# Reading a minibinder's interface with HolC

The starting design is a 67-residue minibinder that lays two helices against HolC, the chi subunit of DNA polymerase III from Nitrosococcus oceani. Every structure and binding outcome here is a computed estimate, and none has been measured.

Target sequence: MTKVDFYLLTSRQPQASKRFTCKLIEKVYRLGHQVYIQVEDQAQAQEMDDLLWTFRQGSFVPHALVNSEEATGTPVLIGYDGEPGGKLELLINLGAEVPAFFSRFQRVAEVIGPDETHRHAGRQRYRYYRDHGCSLETHELNF

Starting design: MTKAEARARLKKLRADHKARLAEQKEIVRQIFRNGGDPEALDKAYADWVPYNSGVHDEESRLLAVLQ

Here is the predicted structure of the unmutated complex.
Amino acid sequence: MTKVDFYLLTSRQPQASKRFTCKLIEKVYRLGHQVYIQVEDQAQAQEMDDLLWTFRQGSFVPHALVNSEEATGTPVLIGYDGEPGGKLELLINLGAEVPAFFSRFQRVAEVIGPDETHRHAGRQRYRYYRDHGCSLETHELNF
Amino acid sequence: MTKAEARARLKKLRADHKARLAEQKEIVRQIFRNGGDPEALDKAYADWVPYNSGVHDEESRLLAVLQ
């Protein structure tokens, strides 16, 4: 049974959701787990890739695009039009819709910004996970 | 240092950071194309981390002048 965590952020700063996502990725990577980040398109994948290189002083998170040569053996993968392989531990969904393959993962993380459009869309995905029998937990963060 | 000088240096710092990131990505990509040698990857990351940290330090110094 897939466990889904919703992280509700309060910061309206640009990139707050992506910065939170980078911190979550780093934490999970340091615990020895594999992460798949679903984004919407190539532009978002490029943006996420750049942020993982630069987001924190001293940070090091090995990562790759899912359909690249670097993907084999890399614990953090970014995808938008591919499918995940390897260990299916954590899916972080940054896309508008729930990916069809979400149930293959042990855990899913949803990162929801504070504006009502994102909160409304997040409630739609919450219902989708609930209707598919997922265990759900919501965390409101001062981030 | 003047605020005008700090702005000019900040602009150059950010441009150089972006250019070096593009180079870093190409370095790592070539290592994987050549078989993914762990020592070469370790060296590439060992060069990047202190560089990126230094960019953050200098950016902080320049932003303090601009306040």
């Amino acid at each position: 049974m897939t466990k889904v965590d919703f992280y509700l952020l309060t910061s309206r700063q640009p990139q707050a959701s992506k910065r939170f996502t980078c911190k979550l990725i780093e934490k999970v990577y340091r615990l020895g787990h594999q992460v798949y980040i679903q984004v919407e398109d190539q532009a978002q994948a490029q943006e996420m890739d750049d942020l993982l290189w630069t987001f924190r002083q001293g940070s090091f998170v090995p990562h790759a695009l899912v359909n690249s040569e670097e993907a084999t053996g890399t614990p953090v993968l970014i995808g938008y039009d591919g499918e995940p392989g390897g260990k299916l531990e954590l899916l972080i969904n940054l896309g508008a819709e729930v990916p069809a393959f979400f149930s293959r993962f042990q855990r899913v993380a949803e990162v929801i910004g504070p504006d009502e459009t994102h909160r409304h869309a997040g409630r739609q995905r919450y219902r989708y996970y609930r209707d598919h029998g997922c265990s759900l937990e919501t965390h409101e963060l001062n981030f | 240092m003047t605020k005008a000088e700090a702005r000019a240096r900040l602009k150059k710092l950010r441009a150089d950071h972006k250019a070096r990131l593009a180079e870093q990505k190409e370095i790592v990509r070539q290592i994987f194309r050549n078989g993914g040698d762990p020592e070469a990857l370790d060296k590439a990351y060992a060069d990047w981390v202190p560089y990126n940290s230094g960019v953050h330090d200098e950016e902080s110094r320049l932003l303090a002048v601009l306040q």

On binder helix 1, L21, Q24, K25 and V28 surround the target's W53, while H17 rests on target T54. K25 also forms salt bridges with target D49 and D50. Farther along, binder R29 and F32 lie against target E70, and R33 pairs with target E69.

From helix 2, Y45 and W48 also meet target W53, and binder V49, S53, H56 and D57 follow the target loop spanning F55 to F60. Each round alters the current lead, the best design so far, and is judged against it. Substitutions always refer to the binder.

## The helices around target W53

Round 1. Does L21F help or harm binding?

Prediction: It harms binding severely. In helix 1, L21 fits against target D50 and W53, but with phenylalanine there the binder has no reliable placement. The rigid ring may be too bulky for the space leucine fills. The starting design remains the lead.

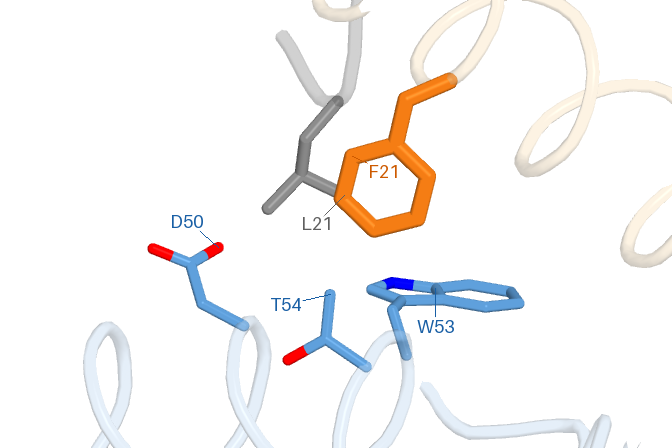
L21F beside target D50, W53 and T54, with the old side chain gray, the new one orange and target residues blue. Each close-up shows one of several predicted models, with close polar atoms joined by dashes; only those that persist from model to model count as bonds in the text.

Round 2. Suppose we introduce R33K/Y45V/D57G. What happens to binding?

Prediction: Binding drops sharply, and no dependable complex emerges. In the lead, R33 pairs with target E69, Y45 covers target W53 and F60, and D57 hydrogen-bonds to target Q57. Lysine keeps the charge, but valine offers less surface than tyrosine and glycine can loosen a helix. Any of these changes could contribute, and none is kept.

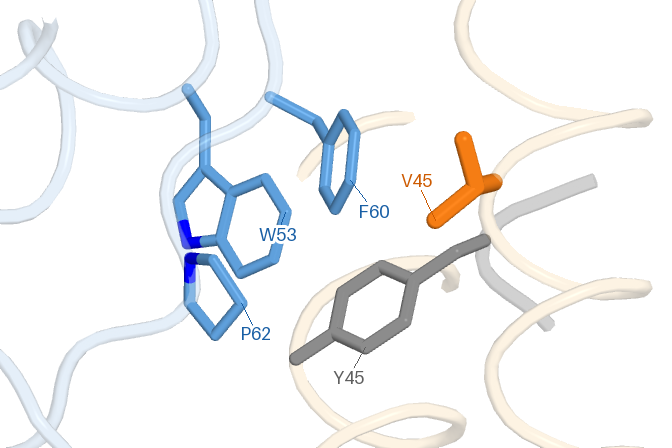
Y45V with target W53, F60 and P62.

## Helix 2 and the target loop

Round 3. Does K11E/F32E/S53D make a better or a worse binder?

Prediction: A much better binder, which becomes the current lead. Position 11, early in helix 1, has no lasting target contact before or after. E32 lies against target E70 as phenylalanine did, now bringing like charges together. On helix 2, D53 gives up serine's hydrogen bonds to target Q57 and only grazes target R56 and Q57.

Nearby, binder H56 and D57 let go of target Q57, V49 gains contact with target S59 and F60, and N52 hydrogen-bonds to the backbone of target T54. A better fit along the loop may explain the gain, though this round cannot credit any one substitution.

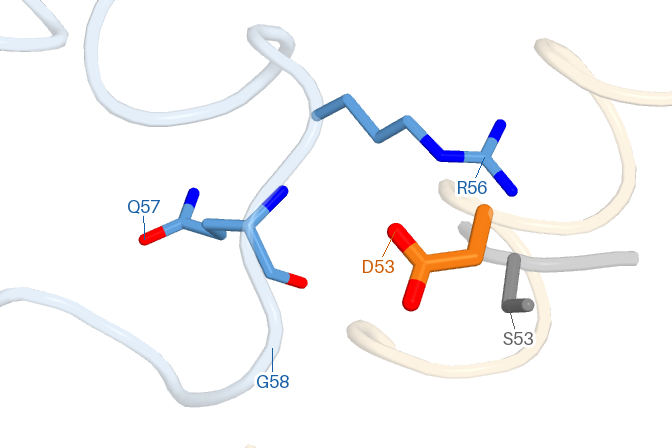
S53D with target R56, Q57 and G58.

Round 4. Does Y45R help or harm binding?

Prediction: It harms binding greatly, so Y45 stays. Arginine still reaches target W53 and F60, but a flexible, charged chain is probably a poor replacement for a ring against these aromatic residues. Binder N52 also loses its hydrogen bonds to the backbone of target T54 and F55, and V49 leaves target S59. New contacts from binder D53 and H56 to the loop evidently do not compensate.

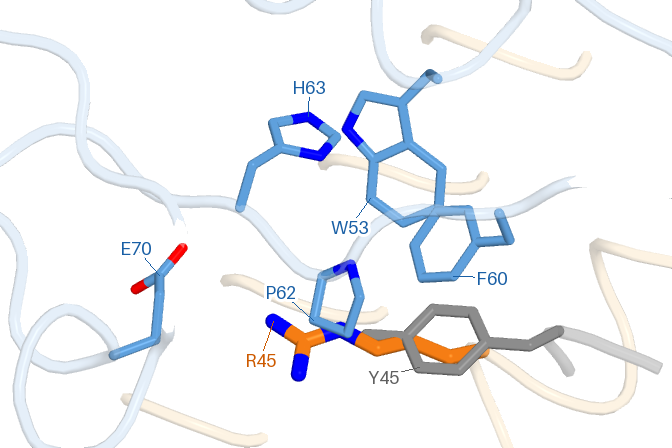
Y45R with target W53, F60, P62, H63 and E70.

Round 5. What happens to binding with K25E/Y45F/H56F?

Prediction: Binding falls steeply, and the binder settles in a different position. E25 lies against target L31, F45 meets target R30 and L31, and F56 just brushes target K87. At the original site, glutamate would face the negative charges of target D49 and D50, and phenylalanine could not make H56's hydrogen bond to the backbone of target T54. Either could drive the move, and the effect of removing Y45's hydroxyl cannot be separated. The lead stands.

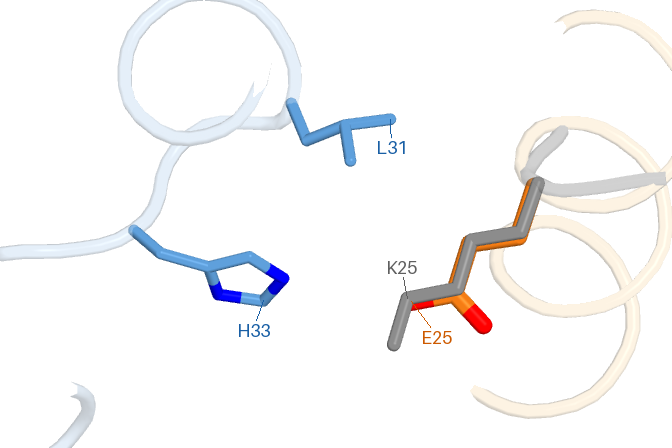
K25E near target L31 and H33, with the two binders superimposed.

## Along the length of both helices

Round 6. Is the binder better or worse with R7E?

Prediction: Neither; it stays comparable. Near the start of helix 1, neither arginine nor glutamate holds a contact with the target, which probably explains why reversing the charge matters so little. R7 is retained.

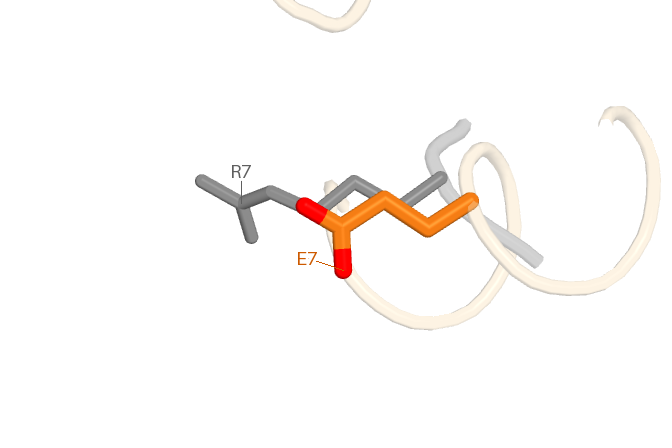
R7E, with no target residue close enough to draw.

Round 7. Does L21F help or harm the current lead?

Prediction: It harms binding severely. Leucine now nestles against target D50, W53 and T54, and the phenylalanine variant again cannot be placed with confidence. The same result in two backgrounds suggests a tight space where a larger hydrophobic side chain does not fit. L21 stays.

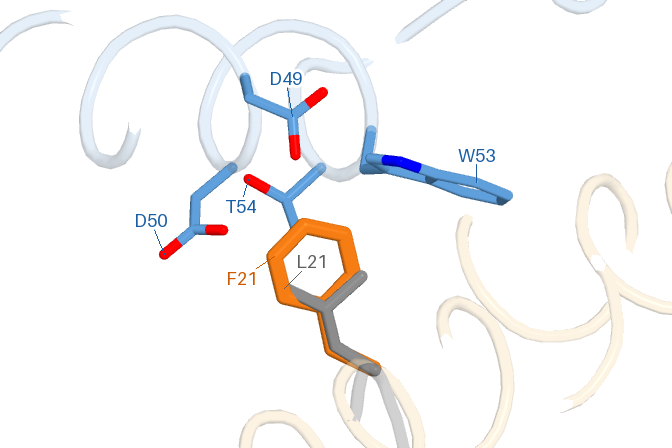
L21F overlaid on the lead's pose, with target D49, D50, W53 and T54.

Round 8. If we introduce S60D, how does binding respond?

Prediction: Binding stays about level. Serine, late in helix 2, has no regular target partner. Aspartate forms a salt bridge with target R56, and the backbone of binder H56 gains a hydrogen bond to that arginine. An exposed ion pair may barely repay the cost of displacing water, so an added contact need not be an improvement. The substitution is not carried forward.

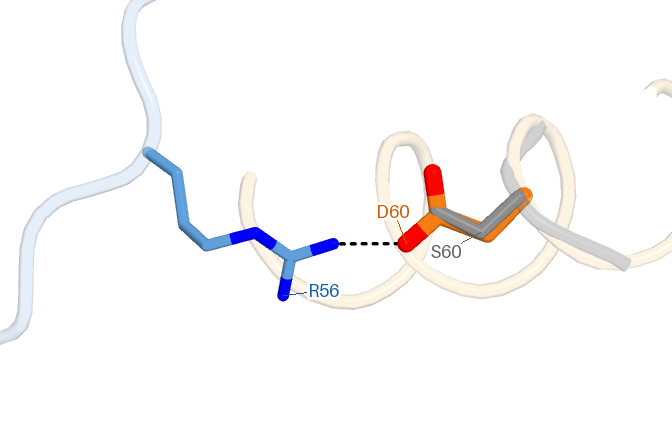
S60D with target R56.

Round 9. Does H17F/H56Q/D57E give a better or a worse binder?

Prediction: A much worse binder, and the lead is unchanged. F17 still rests on target T54, and E57 preserves the salt bridge that D57 makes with target R56. Q56 stays against that arginine but lacks histidine's hydrogen bond to the backbone of target T54.

Binder R29 gains a salt bridge with target E70, while L21 loses target D50 and V49 loses target S59 and F60. The missing hydrogen bond and looser packing are plausible causes, but the substitutions are not tested apart here.

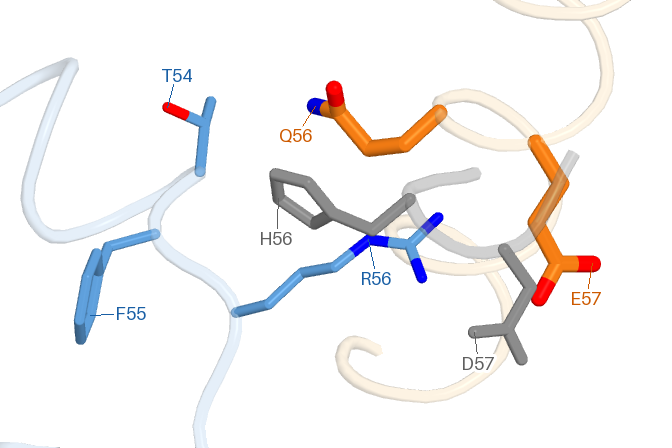
H56Q/D57E with target T54, F55 and R56.

Round 10. Does P50I help or harm binding?

Prediction: It helps, and this variant becomes the current lead. Neither residue keeps a contact with the target, so direct interactions do not explain the gain. Proline lacks the backbone NH that a helix uses for hydrogen bonding, and replacing it may steady helix 2 beside the interface residues W48 and V49.

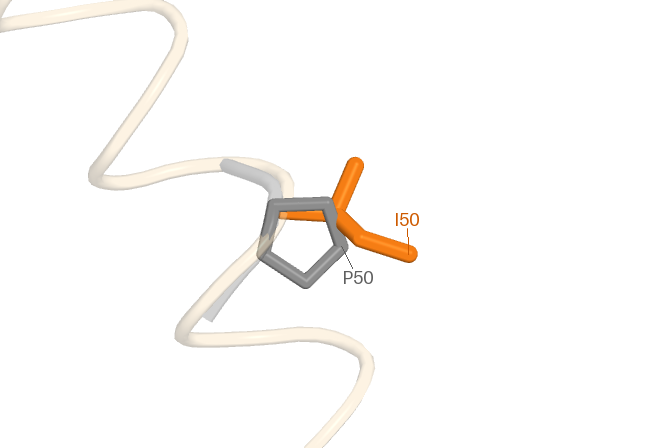
P50I, with no target residue near enough to show.

## Target R56 and the aromatic patch

Round 11. What does D53S do to binding?

Prediction: Binding decreases sharply, so D53 stays. In the current lead, this aspartate forms a salt bridge with target R56, whereas serine hydrogen-bonds to the backbone of target G58. Binder H56 shifts from target R56 to Q57. Binder N52 loses its packing on target T54 and trades a backbone hydrogen bond with target F55 for one with R56.

This reversal isolates one substitution from round 3. It suggests that D53 matters both for its charge and for how it seats its neighbours along the loop.

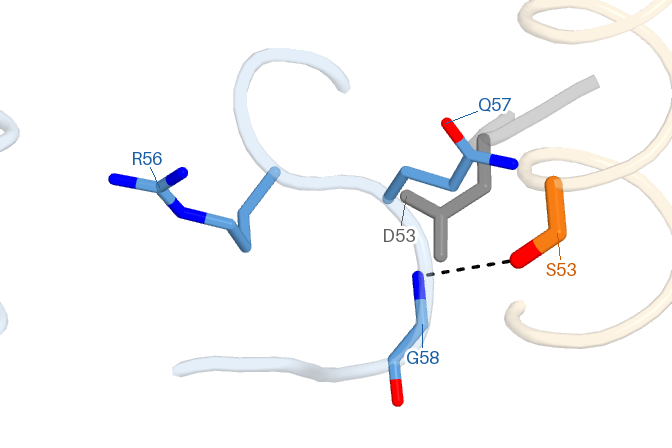
D53S with target R56, Q57 and G58.

Round 12. Does E32Q/Y45W/D57Q make the binder better or worse?

Prediction: Neither; it is about as good, and the lead stays. Q32 removes the like-charge pairing with target E70 but hardly reaches it. W45 keeps target F60 and exchanges target W53 for P62. Q57 gives up the salt bridge and only skims target R56, while binder V49 gains contact with target Q57. Another aromatic ring seems acceptable at position 45, although gains and losses could be cancelling.

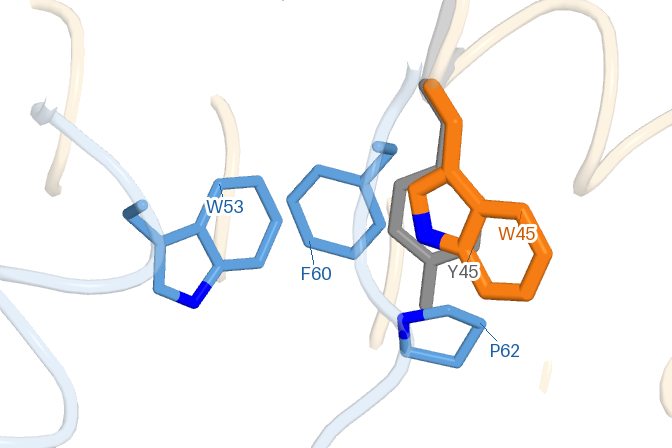
Y45W with target W53, F60 and P62.

Round 13. Does K25F/Y45Q/N52L help or harm binding?

Prediction: It harms binding badly, leaving no credible bound arrangement. Phenylalanine cannot replace K25's salt bridges with target D49 and D50. Glutamine lacks the ring that Y45 sets against target W53 and F60, and leucine's side chain cannot hydrogen-bond to the backbone of target T54 and F55 as N52 does. The blame cannot be divided, and all are discarded.

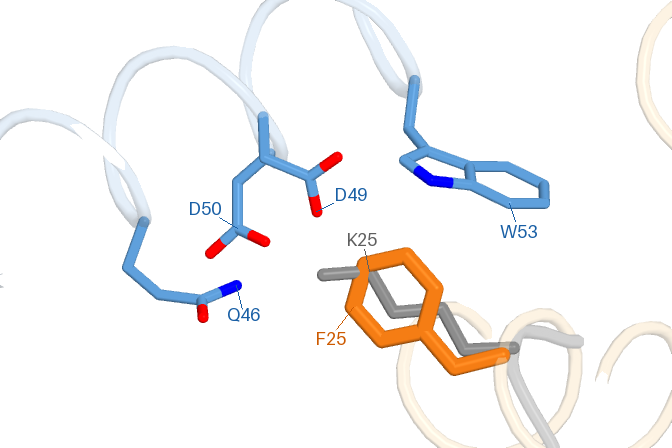
K25F overlaid on the lead's pose, with target Q46, D49, D50 and W53.

Round 14. Suppose we make D57K. What happens to binding?

Prediction: Binding holds roughly steady. A salt bridge with target R56 gives way to neighbouring positive charges, and binder V49 picks up target G58. Lysine's flexibility and the surrounding water may soften the repulsion. Positions 53 and 57 face the same arginine, yet 57 appears far less demanding. The lead keeps D57.

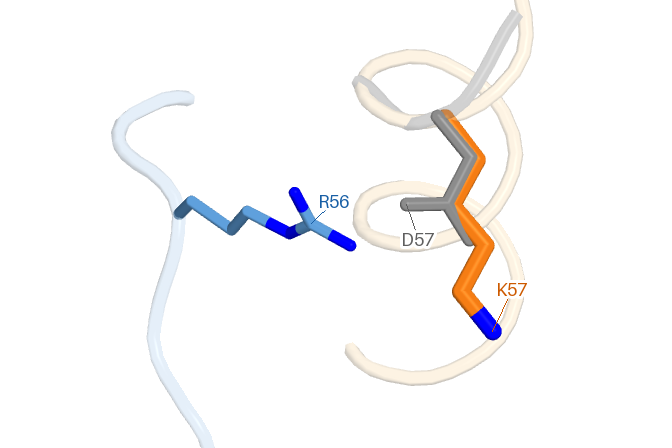
D57K with target R56.

Round 15. Is V28A/E32L/D53V a better or a worse binder?

Prediction: A far worse one, with no trustworthy placement on the target. In the lead, V28 only grazes target W53, E32 lies against target E70, and D53 pairs with target R56. Losing that pairing fits round 11, though shrinking position 28 or making position 32 hydrophobic may also contribute. None is adopted.

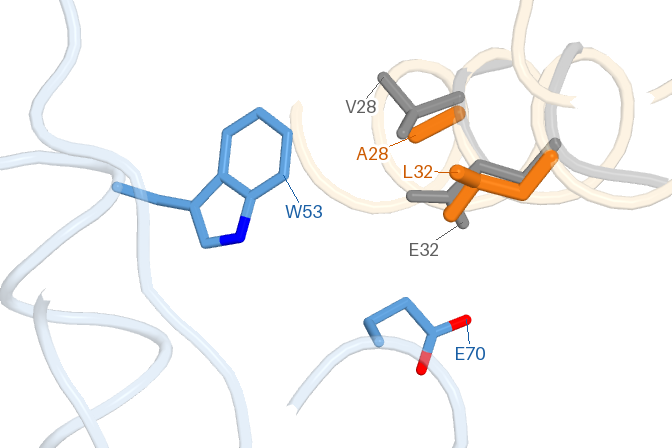
E32L/V28A overlaid on the lead's pose, with target W53 and E70.

Round 16. Does K25L/W48Y/D53N help or harm binding?

Prediction: It harms binding greatly, and the binder's position becomes uncertain. Leucine and asparagine remove the charges that pair K25 with target D49 and D50, and D53 with target R56. W48 lies against target W53 and F60 and hydrogen-bonds to the backbone of target W53, a geometry tyrosine may not reproduce. No single cause can be assigned, and the lead stands.

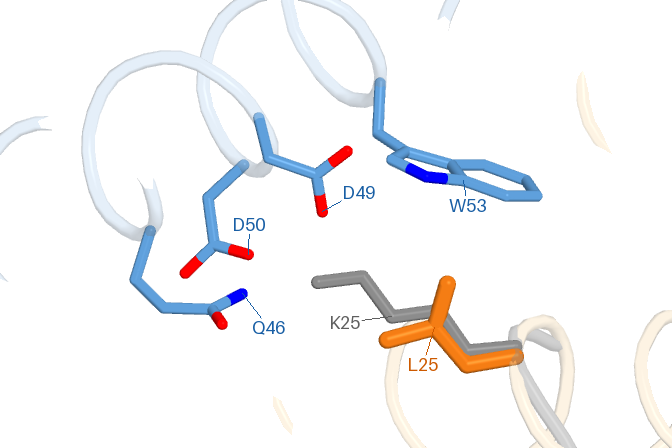
K25L overlaid on the lead's pose, with target Q46, D49, D50 and W53.

Round 17. What happens to binding with D57E?

Prediction: Binding is essentially unchanged, and D57 is retained. The longer glutamate keeps the salt bridge with target R56. This points toward H17F, H56Q or their combination as the trouble in round 9, although that round used an earlier lead.

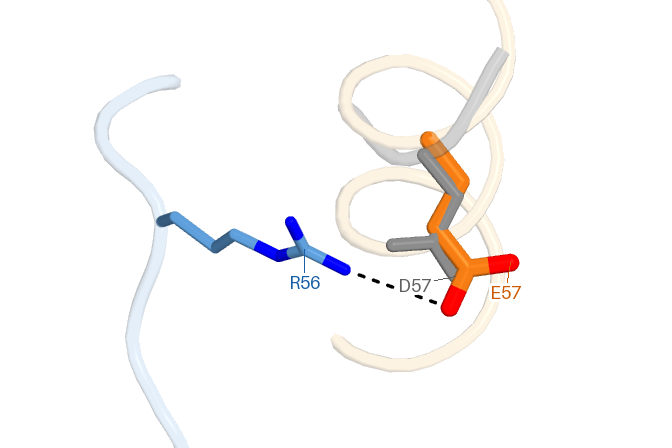
D57E with target R56.

## The interface as a whole

The best design is the lead from round 10, carrying K11E/F32E/P50I/S53D. Its interface is modelled with confidence, and it is predicted to bind far better than the starting design.

Final design: MTKAEARARLEKLRADHKARLAEQKEIVRQIERNGGDPEALDKAYADWVIYNDGVHDEESRLLAVLQ

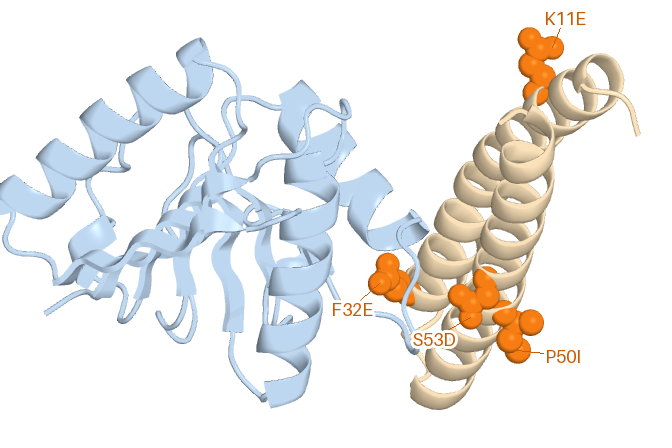
The whole final complex, with the target pale blue, the binder pale orange and side chains that differ from the start as orange spheres.

Around target W53 and F60, the predictions favor close, well-sized packing: leucine at binder position 21 and an aromatic ring at 45, supported by H17, Q24, W48 and V49. They also favor complementary charges, with binder D53 facing target R56 and K25 facing target D49 and D50. Binder N52 and H56 supply polar side chains that hydrogen-bond to the target backbone around T54. The evidence is most direct for positions 21, 45 and 53, since H17, K25, W48, N52 and H56 change only in combinations, and Q24 and V49 are never varied.

Away from the contacts, the predictions prefer isoleucine to proline at binder position 50. Positions 7, 57 and 60 tolerate the charge changes tried, and an extra salt bridge from position 60 brings no clear predicted gain. The changes to avoid are phenylalanine at 21, arginine at 45, loss of the acid at 53, and combinations that strip away K25's charge or the hydrogen bonds to the target backbone.